# A minibinder against a carboxypeptidase regulatory-like domain-containing protein

The target was a carboxypeptidase regulatory-like domain-containing protein from Burkholderiaceae.

Target sequence, possibly one domain of the protein: MQYLRNVSRFAVAAALAAGLAAGATGAYAQSDGLPAARQQGDVTFVSGGVGQDESTAFQRNEPKWPLALRFTGKGGEFLADVHVRIVDGKGAEVLKTDARGPYMLVKVPPGRYTVQASYQGSDESRAVTVGAKGGAKAAFQWSAQ

Starting binder sequence: EDFSEDTKKYIKKEVKKQLPAALKMLKAGESLEEVLRKIRKEFGRDYRAFRYFKRELKKILEQ

Modelled complex:
């Protein structure tokens, strides 16, 4: 392990990491590096991805989740405050929430869904099929602005 | 353009993770521009979140 030798040597591994983990949050609670999961009805989801460490954790976990969403803007910038609504094949709303960052992971049963995403009044929609093995993805880009 | 209040609260926690490193570099004599260039890497494509970080750092430095 060729880790940085200065303050990050074993000071990070030492007291600060242990102490911060003890008081920190559910946001770092898991070995997967994701923020704390949230629940709406029967749907579990995770929203975030701000900062390189968290963005990498989302990317690493996307294949393990039934549905993964990404939100980017002009020039490829990562977005937040995207309004998300997911509707199943029968037209029932299964999730309605605002993204806190460019990534969202959603646990839903296999099936067909419509993902509606709105950024600054501009609406986008994607039909997705969630399979039993997970890893379905939908990426949204807004070129305005 | 500012984030919603919920998103600001979420982003502030990530921003505050980077503040100690920034302040340590400044105390060690690195210029503000050099510090910002290094911290910018931690935000990657989160350009608006990095802009928010810069505003928060400026508030601290003006105290």
């Amino acid at each position: 392990m060729q880790y940085l030798r200065n303050v990050s040597r074993f000071a990070v591994a030492a007291a600060l990491a242990a102490g911060l983990a003890a008081g920190a949050t559910g946001a770092y609670a898991q070995s997967d590096g994701l923020p704390a999961a949230r629940q709406q009805g029967d749907v579990t989801f995770v929203s975030g991805g701000v900062g390189q460490d968290e963005s990498t954790a989302f990317q690493r976990n996307e294949p393990k989740w039934p549905l993964a969403l990404r939100f980017t803007g002009k020039g490829g910038e990562f977005l937040a405050d995207v309004h998300v609504r997911i509707v199943d094949g029968k037209g029932a709303e299964v999730l309605k929430t605002d993204a806190r960052g460019p990534y969202m992971l959603v646990k839903v049963p296999p099936g067909r869904y419509t993902v509606q995403a709105s950024y600054q009044g501009s609406d986008e929609s994607r039909a997705v099929t969630v399979g039993a093995k997970g890893g379905a993805k939908a990426a949204f880009q807004w070129s305005a602005q | 353009e500012d984030f919603s209040e919920d998103t600001k609260k979420y982003i502030k926690k990530e921003v505050k993770k980077q503040l100690p490193a920034a302040l340590k570099m400044l105390k060690a004599g690195e210029s503000l521009e050099e510090v910002l260039r290094k911290i910018r890497k931690e935000f990657g494509r989160d350009y608006r979140a990095f802009r928010y970080f810069k505003r928060e750092l400026k508030k601290i430095l003006e105290q």

None of these binders was made or assayed, so every structure and outcome is a prediction.

## The loop at the target's F78

The first candidate carried R45→S, in the binder's loop between helices 2 and 3. R45 lay against the target's G76 and F78, hydrogen-bonded to the G76 backbone, and paired its own backbone with that of F78. On assessment, the binder was predicted to fall far short of the starting design, the current lead. No reliable bound structure emerged. Serine was probably too short to reach G76.

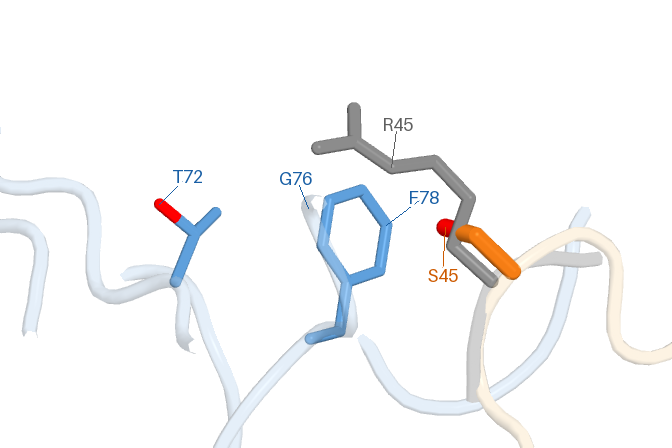
R45→S near the target's G76 and F78, with the old side chain gray, the new one orange and target residues blue. In every panel, a dashed line is a polar contact in that particular model; only those that persist from model to model count as bonds in the text.

R45→H put an aromatic ring in place of the same arginine beside the target's G76 and F78. This change weakened predicted affinity. H45 touched the target's G76, E77 and F78 and kept the backbone pairing, but the hydrogen bond to G76 was gone, as were some contacts of the binder's Y10 and D46. Histidine seemingly offered packing without arginine's reach or dependable charge.

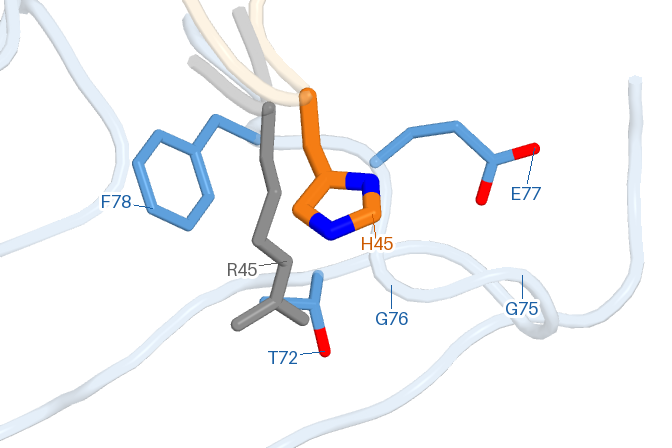
R45→H beside the target's G76, E77 and F78.

## Along helix 1

K17→Q and K24→F together replaced two lysines of the binder's helix 1, neither in lasting contact with the target. With these changes, the modelled interaction was severely undermined. The binder had no dependable placement, and the old contacts did not explain why.

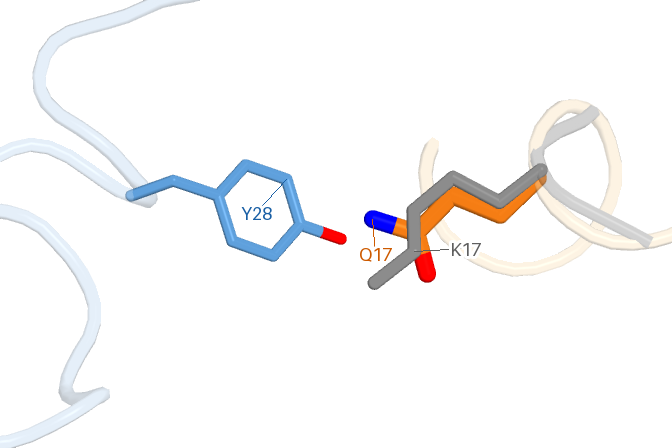
K17→Q with the target's Y28.

T7→H altered a helix 1 threonine that rested against the target's D81 and hydrogen-bonded to it. If the binder took on this change, its engagement was expected to be greatly impaired. New contacts could not be established. A bulky ring probably fitted poorly where a small hydroxyl-bearing side chain had sat.

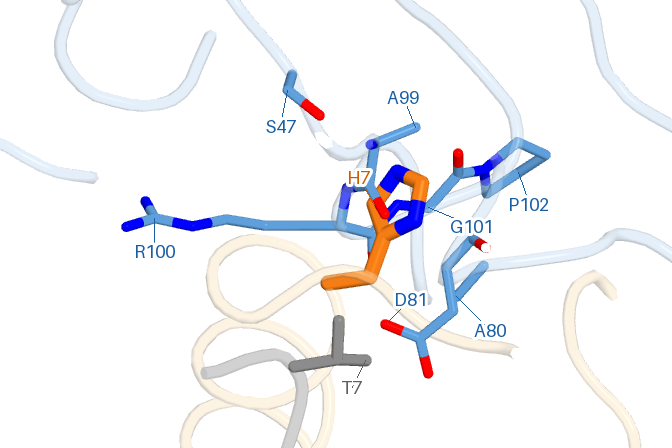
T7→H among the target's A80, D81 and R100.

## Around the target's V50

D46→E lengthened a binder loop residue that touched the target's V50 and F78 and hydrogen-bonded to the G51 backbone. Per the model, it probably impaired recognition of the target. E46 kept all those contacts, and the binder's R45 added one with the target's E77, so the contacts left the decline unexplained.

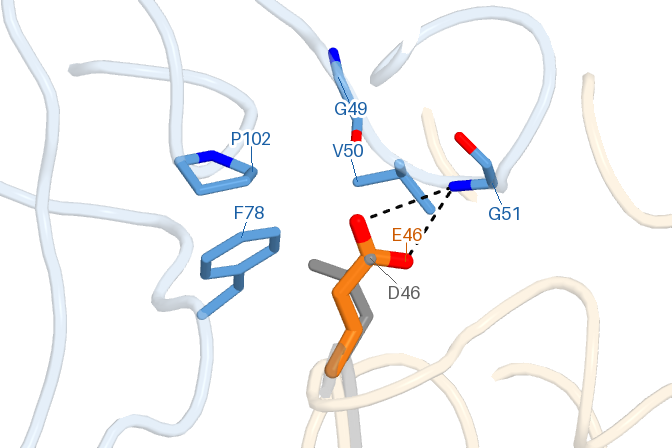
D46→E near the target's V50, G51 and F78.

A49→I enlarged a residue of the binder's helix 3 that only grazed the target's V50. In terms of predicted binding, it made the candidate inferior to the current lead. The bound arrangement was uncertain. There may have been too little room for a larger side chain.

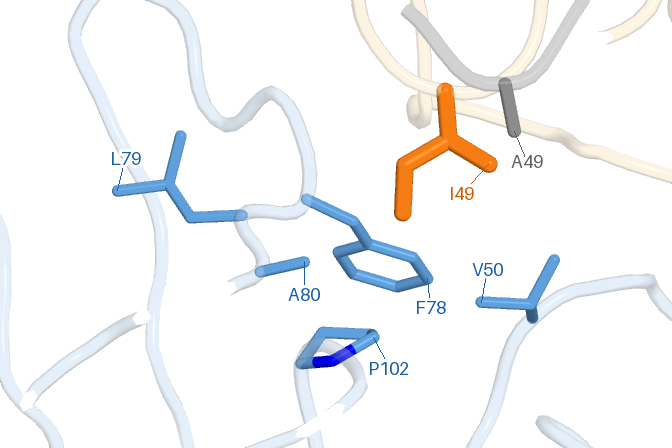
A49→I near the target's V50, F78 and A80.

A49→F swapped the same alanine, with its faint contact to the target's V50, for an aromatic residue. Once assessed, this binder was predicted to underperform the current lead. It too lacked a trustworthy bound structure. Two differently shaped hydrophobic replacements had now lost ground, suggesting that size was the problem.

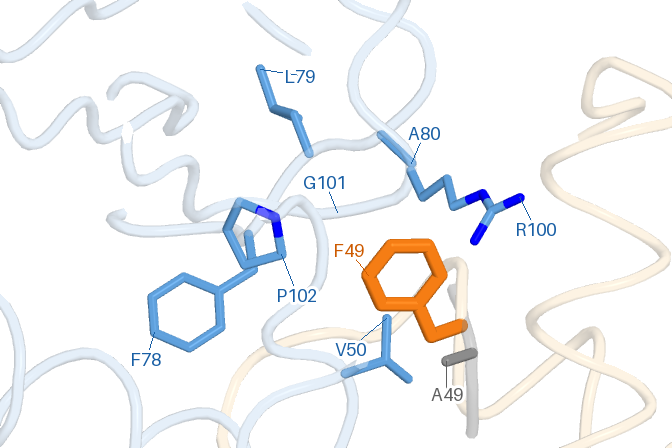
A49→F near the target's V50, F78 and P102.

## The N-terminal segment and its partners

The next candidate combined D6→K and K17→R in helix 1 with E42→M in helix 2. D6 formed a salt bridge with the target's R100, and K17 had no stable partner. E42 paired backbones with the target's Q52 and lay near the similarly charged D53. These changes sharply weakened predicted affinity, leaving the complex unresolved. A lysine facing R100 could have turned attraction into repulsion, although that change was not isolated.

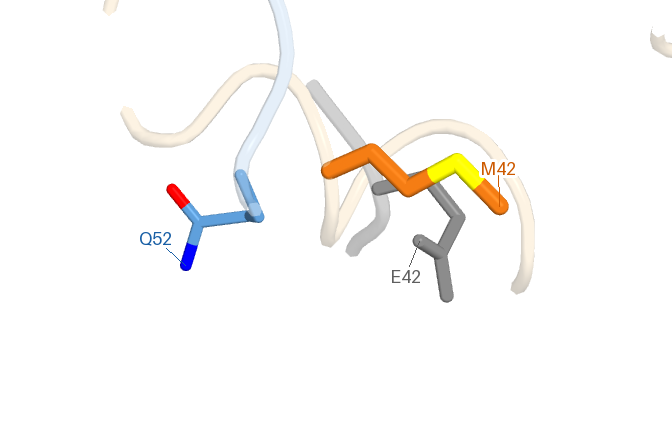
E42→M beside the target's Q52.

F3→R replaced a phenylalanine in the binder's N-terminal loop that leaned on the target's A80. Owing to this change, the computed interaction was badly undermined, and no convincing bound position remained. A charged side chain was probably a poor substitute against alanine's methyl group.

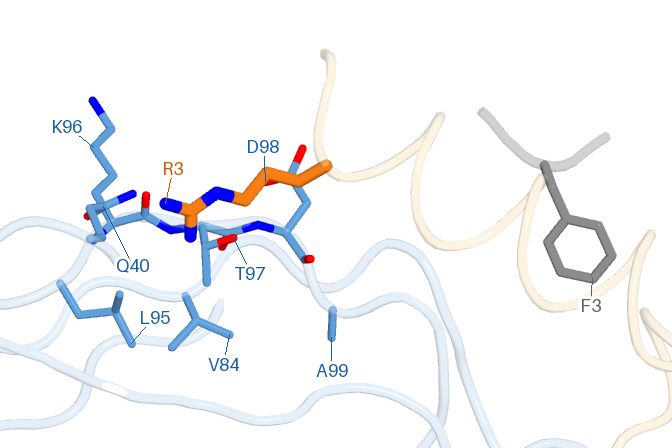
F3→R near the target's T97, D98 and A99.

F3→N put a small, neutral amide in place of the same ring at the target's A80. With this change, the binder's engagement was expected to suffer greatly. Its placement was again unreliable. The two replacements together suggested that the loss of hydrophobic packing mattered more than the added charge.

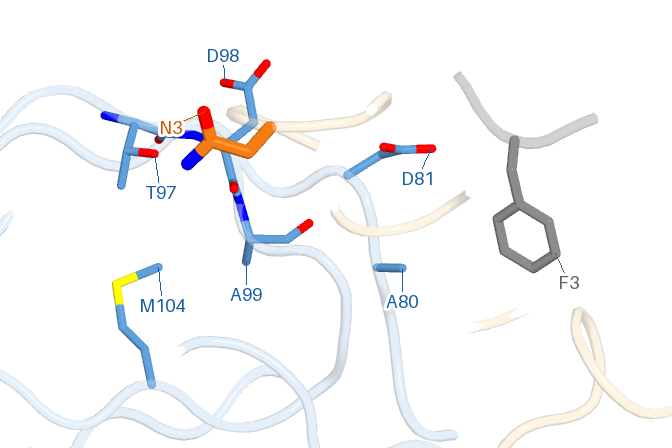
F3→N near the target's A80, D81 and A99.

## From the target's E54 to D81 and R100

S4→R, Y10→Q and D46→L came together. The binder's S4, in the N-terminal loop, hydrogen-bonded to the target's D81 through both backbone and side chain. Y10 in helix 1 lay against the target's G48, V50 and R100 and hydrogen-bonded to G49 and E54, while D46 met the target's V50, G51 and F78. According to the model, the combination probably impaired recognition severely. No clear complex formed. Losing the well-connected tyrosine was a plausible cause, but any of the three could have contributed.

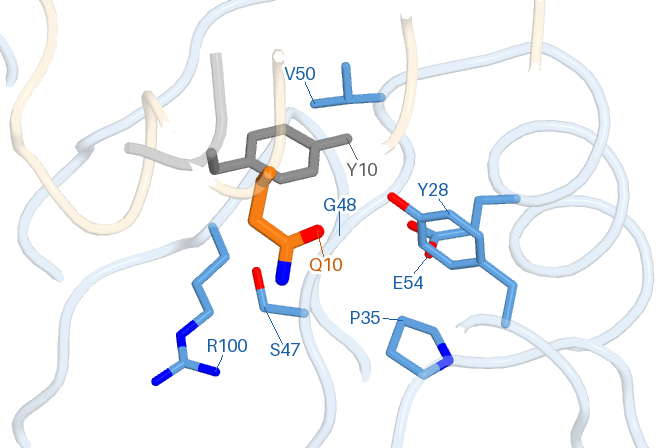
Y10→Q among the target's G48, V50, E54 and R100.

Another candidate joined E14→F and K17→S in helix 1 with R45→P in the loop. E14 touched the target's V50 close to the acidic E54, K17 had no regular contact, and R45 held the target's G76 and F78. For binding, the result was predicted to be far inferior to the current lead. Its contacts were uncertain. Proline lacks both a backbone NH and a long side chain, so it may have disrupted the loop's hold, though its effect was not separated from the others.

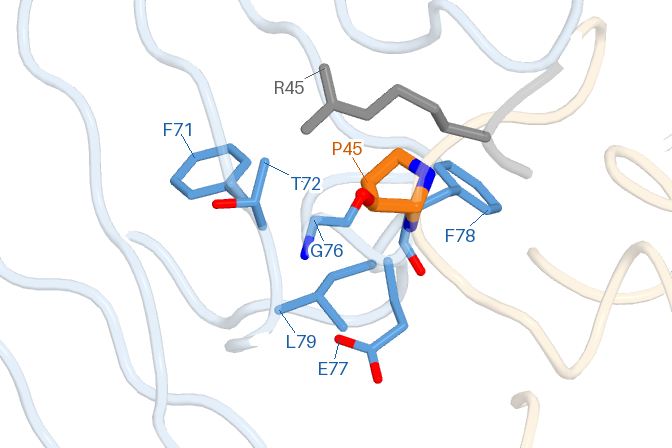
R45→P beside the target's G76, E77 and F78.

S4→N and K41→S changed the serine bonded to the target's D81 and a helix 2 lysine that brushed the target's Q52. On assessment, the binder was predicted to perform like the current lead, which was retained. N4 kept the D81 bonds, packed against that residue and also bonded to the target's D98, while S41 still skimmed Q52. Elsewhere, the binder's Y10 lost its bond to the target's G49, and D46 lost the target's V50 and G51. Gains and losses may have cancelled.

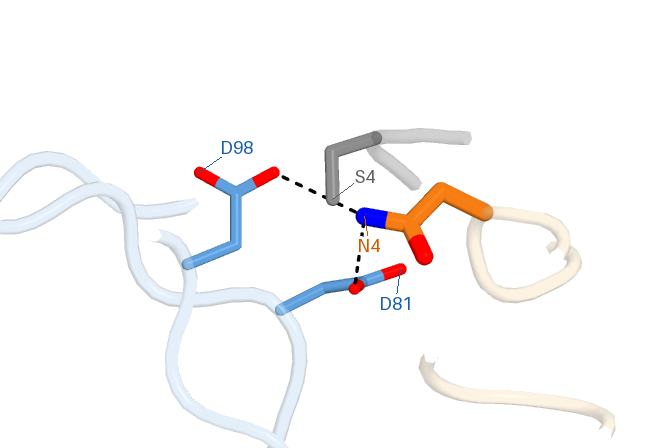
S4→N with the target's D81 and D98.

D6→W replaced the helix 1 aspartate that was salt-bridged to the target's R100. This single change greatly weakened predicted affinity, and the binder could not be placed with confidence. Tryptophan cannot supply a negative charge, so the lost bridge was a likely cause, consistent with the earlier candidate containing D6→K.

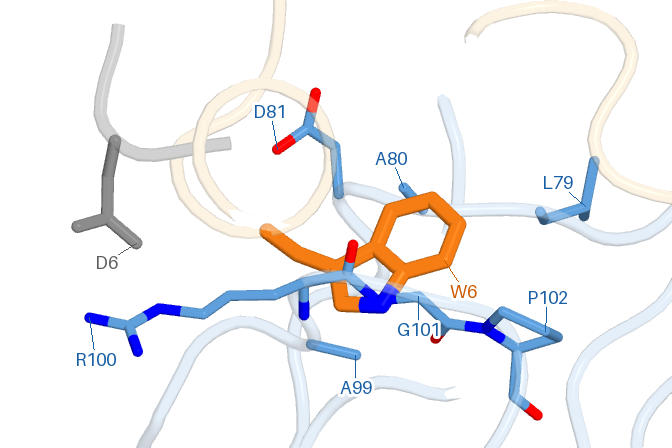
D6→W near the target's D81, A99 and R100.

## Between the target's V50 and F78

E14→K, E30→F and D46→F were introduced together. The binder's E14 touched the target's V50 near E54, and E30 sat in a loop without a steady partner. D46 contacted the target's V50 and F78 and the G51 backbone. Through these changes, the modelled interaction was reinforced, and all three were carried forward in the current lead.

K14 stayed on V50 and formed a salt bridge with E54. F46 gave up the G51 bond but spread across the target's V50, F78, L79, A80 and P102, while F30 found no lasting contact. The binder's Y10 and R48 lost hydrogen bonds to the target's G49 and Y119, respectively. Complementary charge and fuller coverage of a hydrophobic patch probably outweighed those losses, though no single change could take the credit.

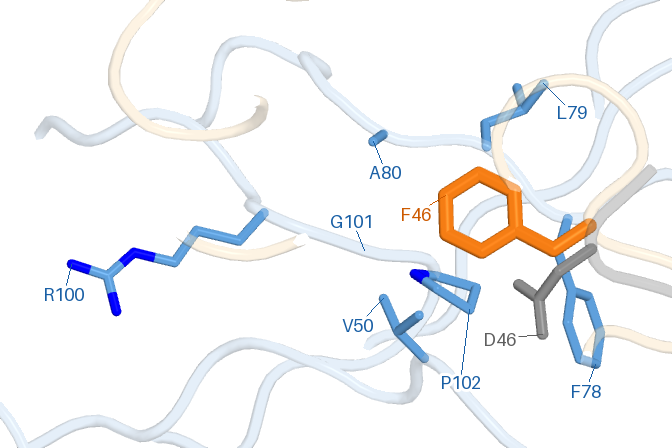
D46→F against the target's V50, F78, L79, A80 and P102.

D6→M, Y10→F and F46→Y followed. The binder's D6 paired with the target's R100. Y10 lay on the target's G48, V50 and R100 while bonding to E54, and F46 covered the hydrophobic patch. If the binder took on all three, its engagement was expected to be heavily impaired. No credible bound structure was obtained. Removing the acid, removing the Y10 hydroxyl or burying a new hydroxyl in the patch could each have been costly.

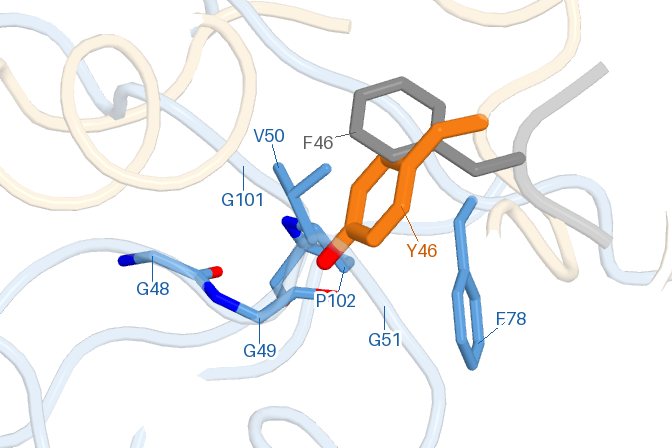
F46→Y near the target's V50, F78 and P102.

R45→K changed the loop arginine that held the target's G76 and F78 and, in the current lead, also lay near the target's positively charged R70. Per the model, it probably enhanced recognition, and this candidate became the current lead. K45 kept the packing and the backbone pairing with F78, bonded to the backbone of the target's G75 instead of G76, and no longer sat close to R70. Unlike serine or histidine, lysine remained a long, charged hydrogen-bond donor, and it apparently met less repulsion than arginine.

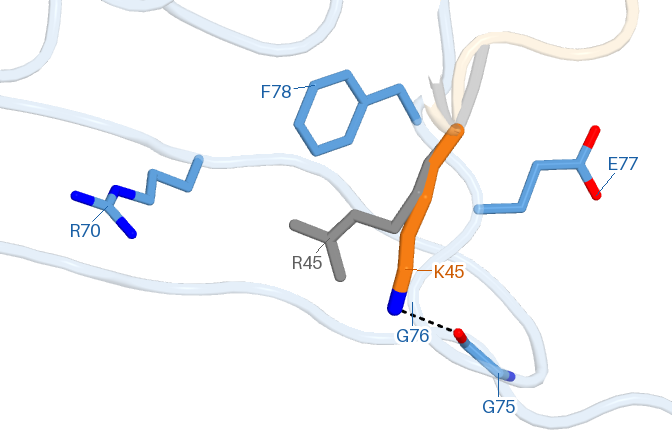
R45→K with the target's R70, G75, G76 and F78.

## The helices beside the target's D53 and E54

Q18→P in helix 1 was paired with E42→Y in helix 2. Q18 had no persistent target contact, whereas E42 hydrogen-bonded to the backbone of the target's Q52. In terms of predicted binding, the pair made the candidate superior to the current lead, which it replaced. Y42 kept the backbone pairing with Q52, rested on the target's G51 and D53, and hydrogen-bonded to D53. The binder's K17 also gained a salt bridge to D53. Exchanging an acid for tyrosine plausibly suited this acidic edge. P18 made no steady contact but might have reshaped helix 1, so the two contributions could not be separated.

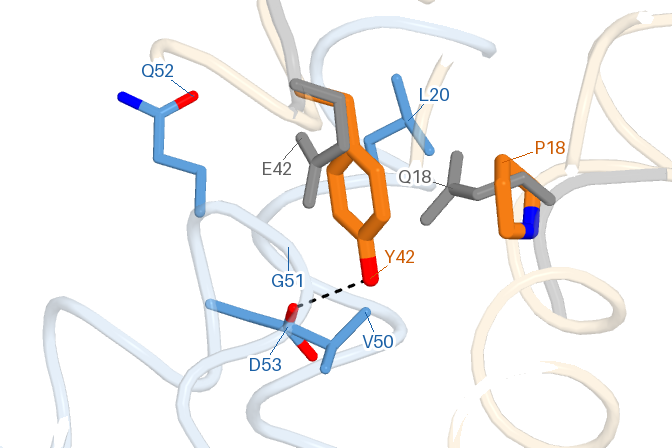
E42→Y and Q18→P with the target's L20, G51, Q52 and D53.

F3→H, Y10→N and K17→V altered the N-terminal loop and helix 1. F3 touched the target's A80, and K17 bridged to the target's D53. Y10 lay against the target's P35, G48, V50 and R100 and bonded to E54. When assessed, this binder was predicted to underperform the current lead by a wide margin, and it had no well-defined bound position. Giving up two large aromatic side chains and a salt bridge at once probably removed too much of the interface.

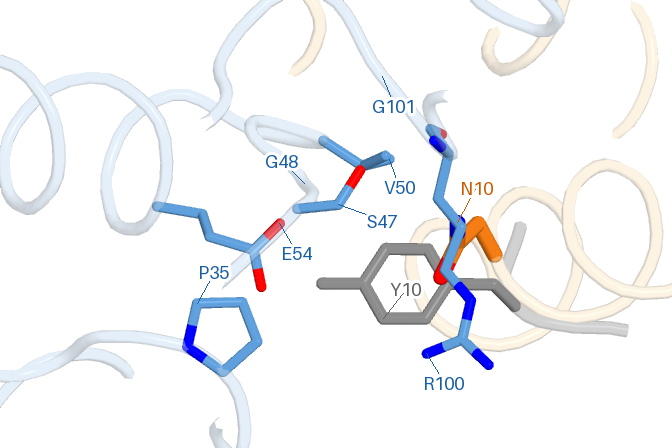
Y10→N among the target's P35, G48, V50, E54 and R100.

## The whole interface

The best design overall carried E14→K, Q18→P, E30→F, E42→Y, R45→K and D46→F. It was predicted to bind far better than the starting design, with a confidently modelled interface.

Final binder sequence: EDFSEDTKKYIKKKVKKPLPAALKMLKAGFSLEEVLRKIRKYFGKFYRAFRYFKRELKKILEQ

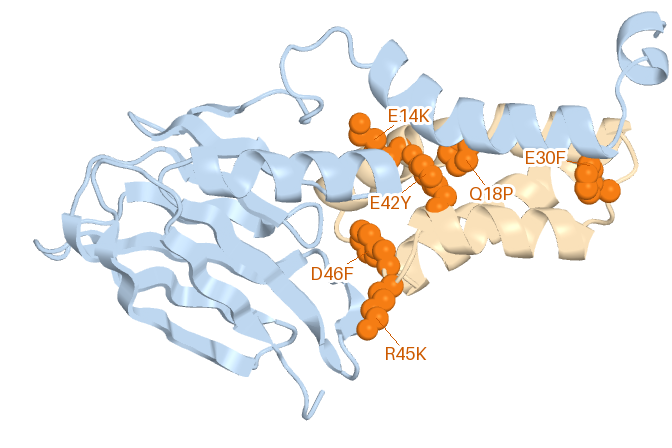
The final complex, with the target pale blue, the binder pale orange and side chains that differ from the start as orange spheres.

The predictions favored a hydrophobic center around the target's V50, contacted by the binder's Y10, I11, F43 and F46, with F46 extending over the target's F78 to A80 and P102. Binder position 3 did best as phenylalanine against the target's A80. The binder's M25, A28 and Y47 also touched the target's L16, V12 and E77, respectively, but were never varied.

Around that center, the predictions favored matched polar partners: an acid at binder position 6 for the target's R100, small hydrogen-bonding residues at 4 and 7 for its D81, lysines at 14 and 17 for its E54 and D53, and tyrosine at 42 beside its D53. Binder position 45 did best as lysine, reaching the target's G75 backbone while pairing with F78. The preferences at 4, 10, 14, 17 and 42, and for phenylalanine at 46, rested on combined changes and were less certain.

The predictions disfavored polar replacements at binder position 3, loss of the acid at 6, added bulk at 7 or 49, serine or histidine at 45, and a longer acid at 46. They also cautioned against assuming that residues without target contacts can be changed freely.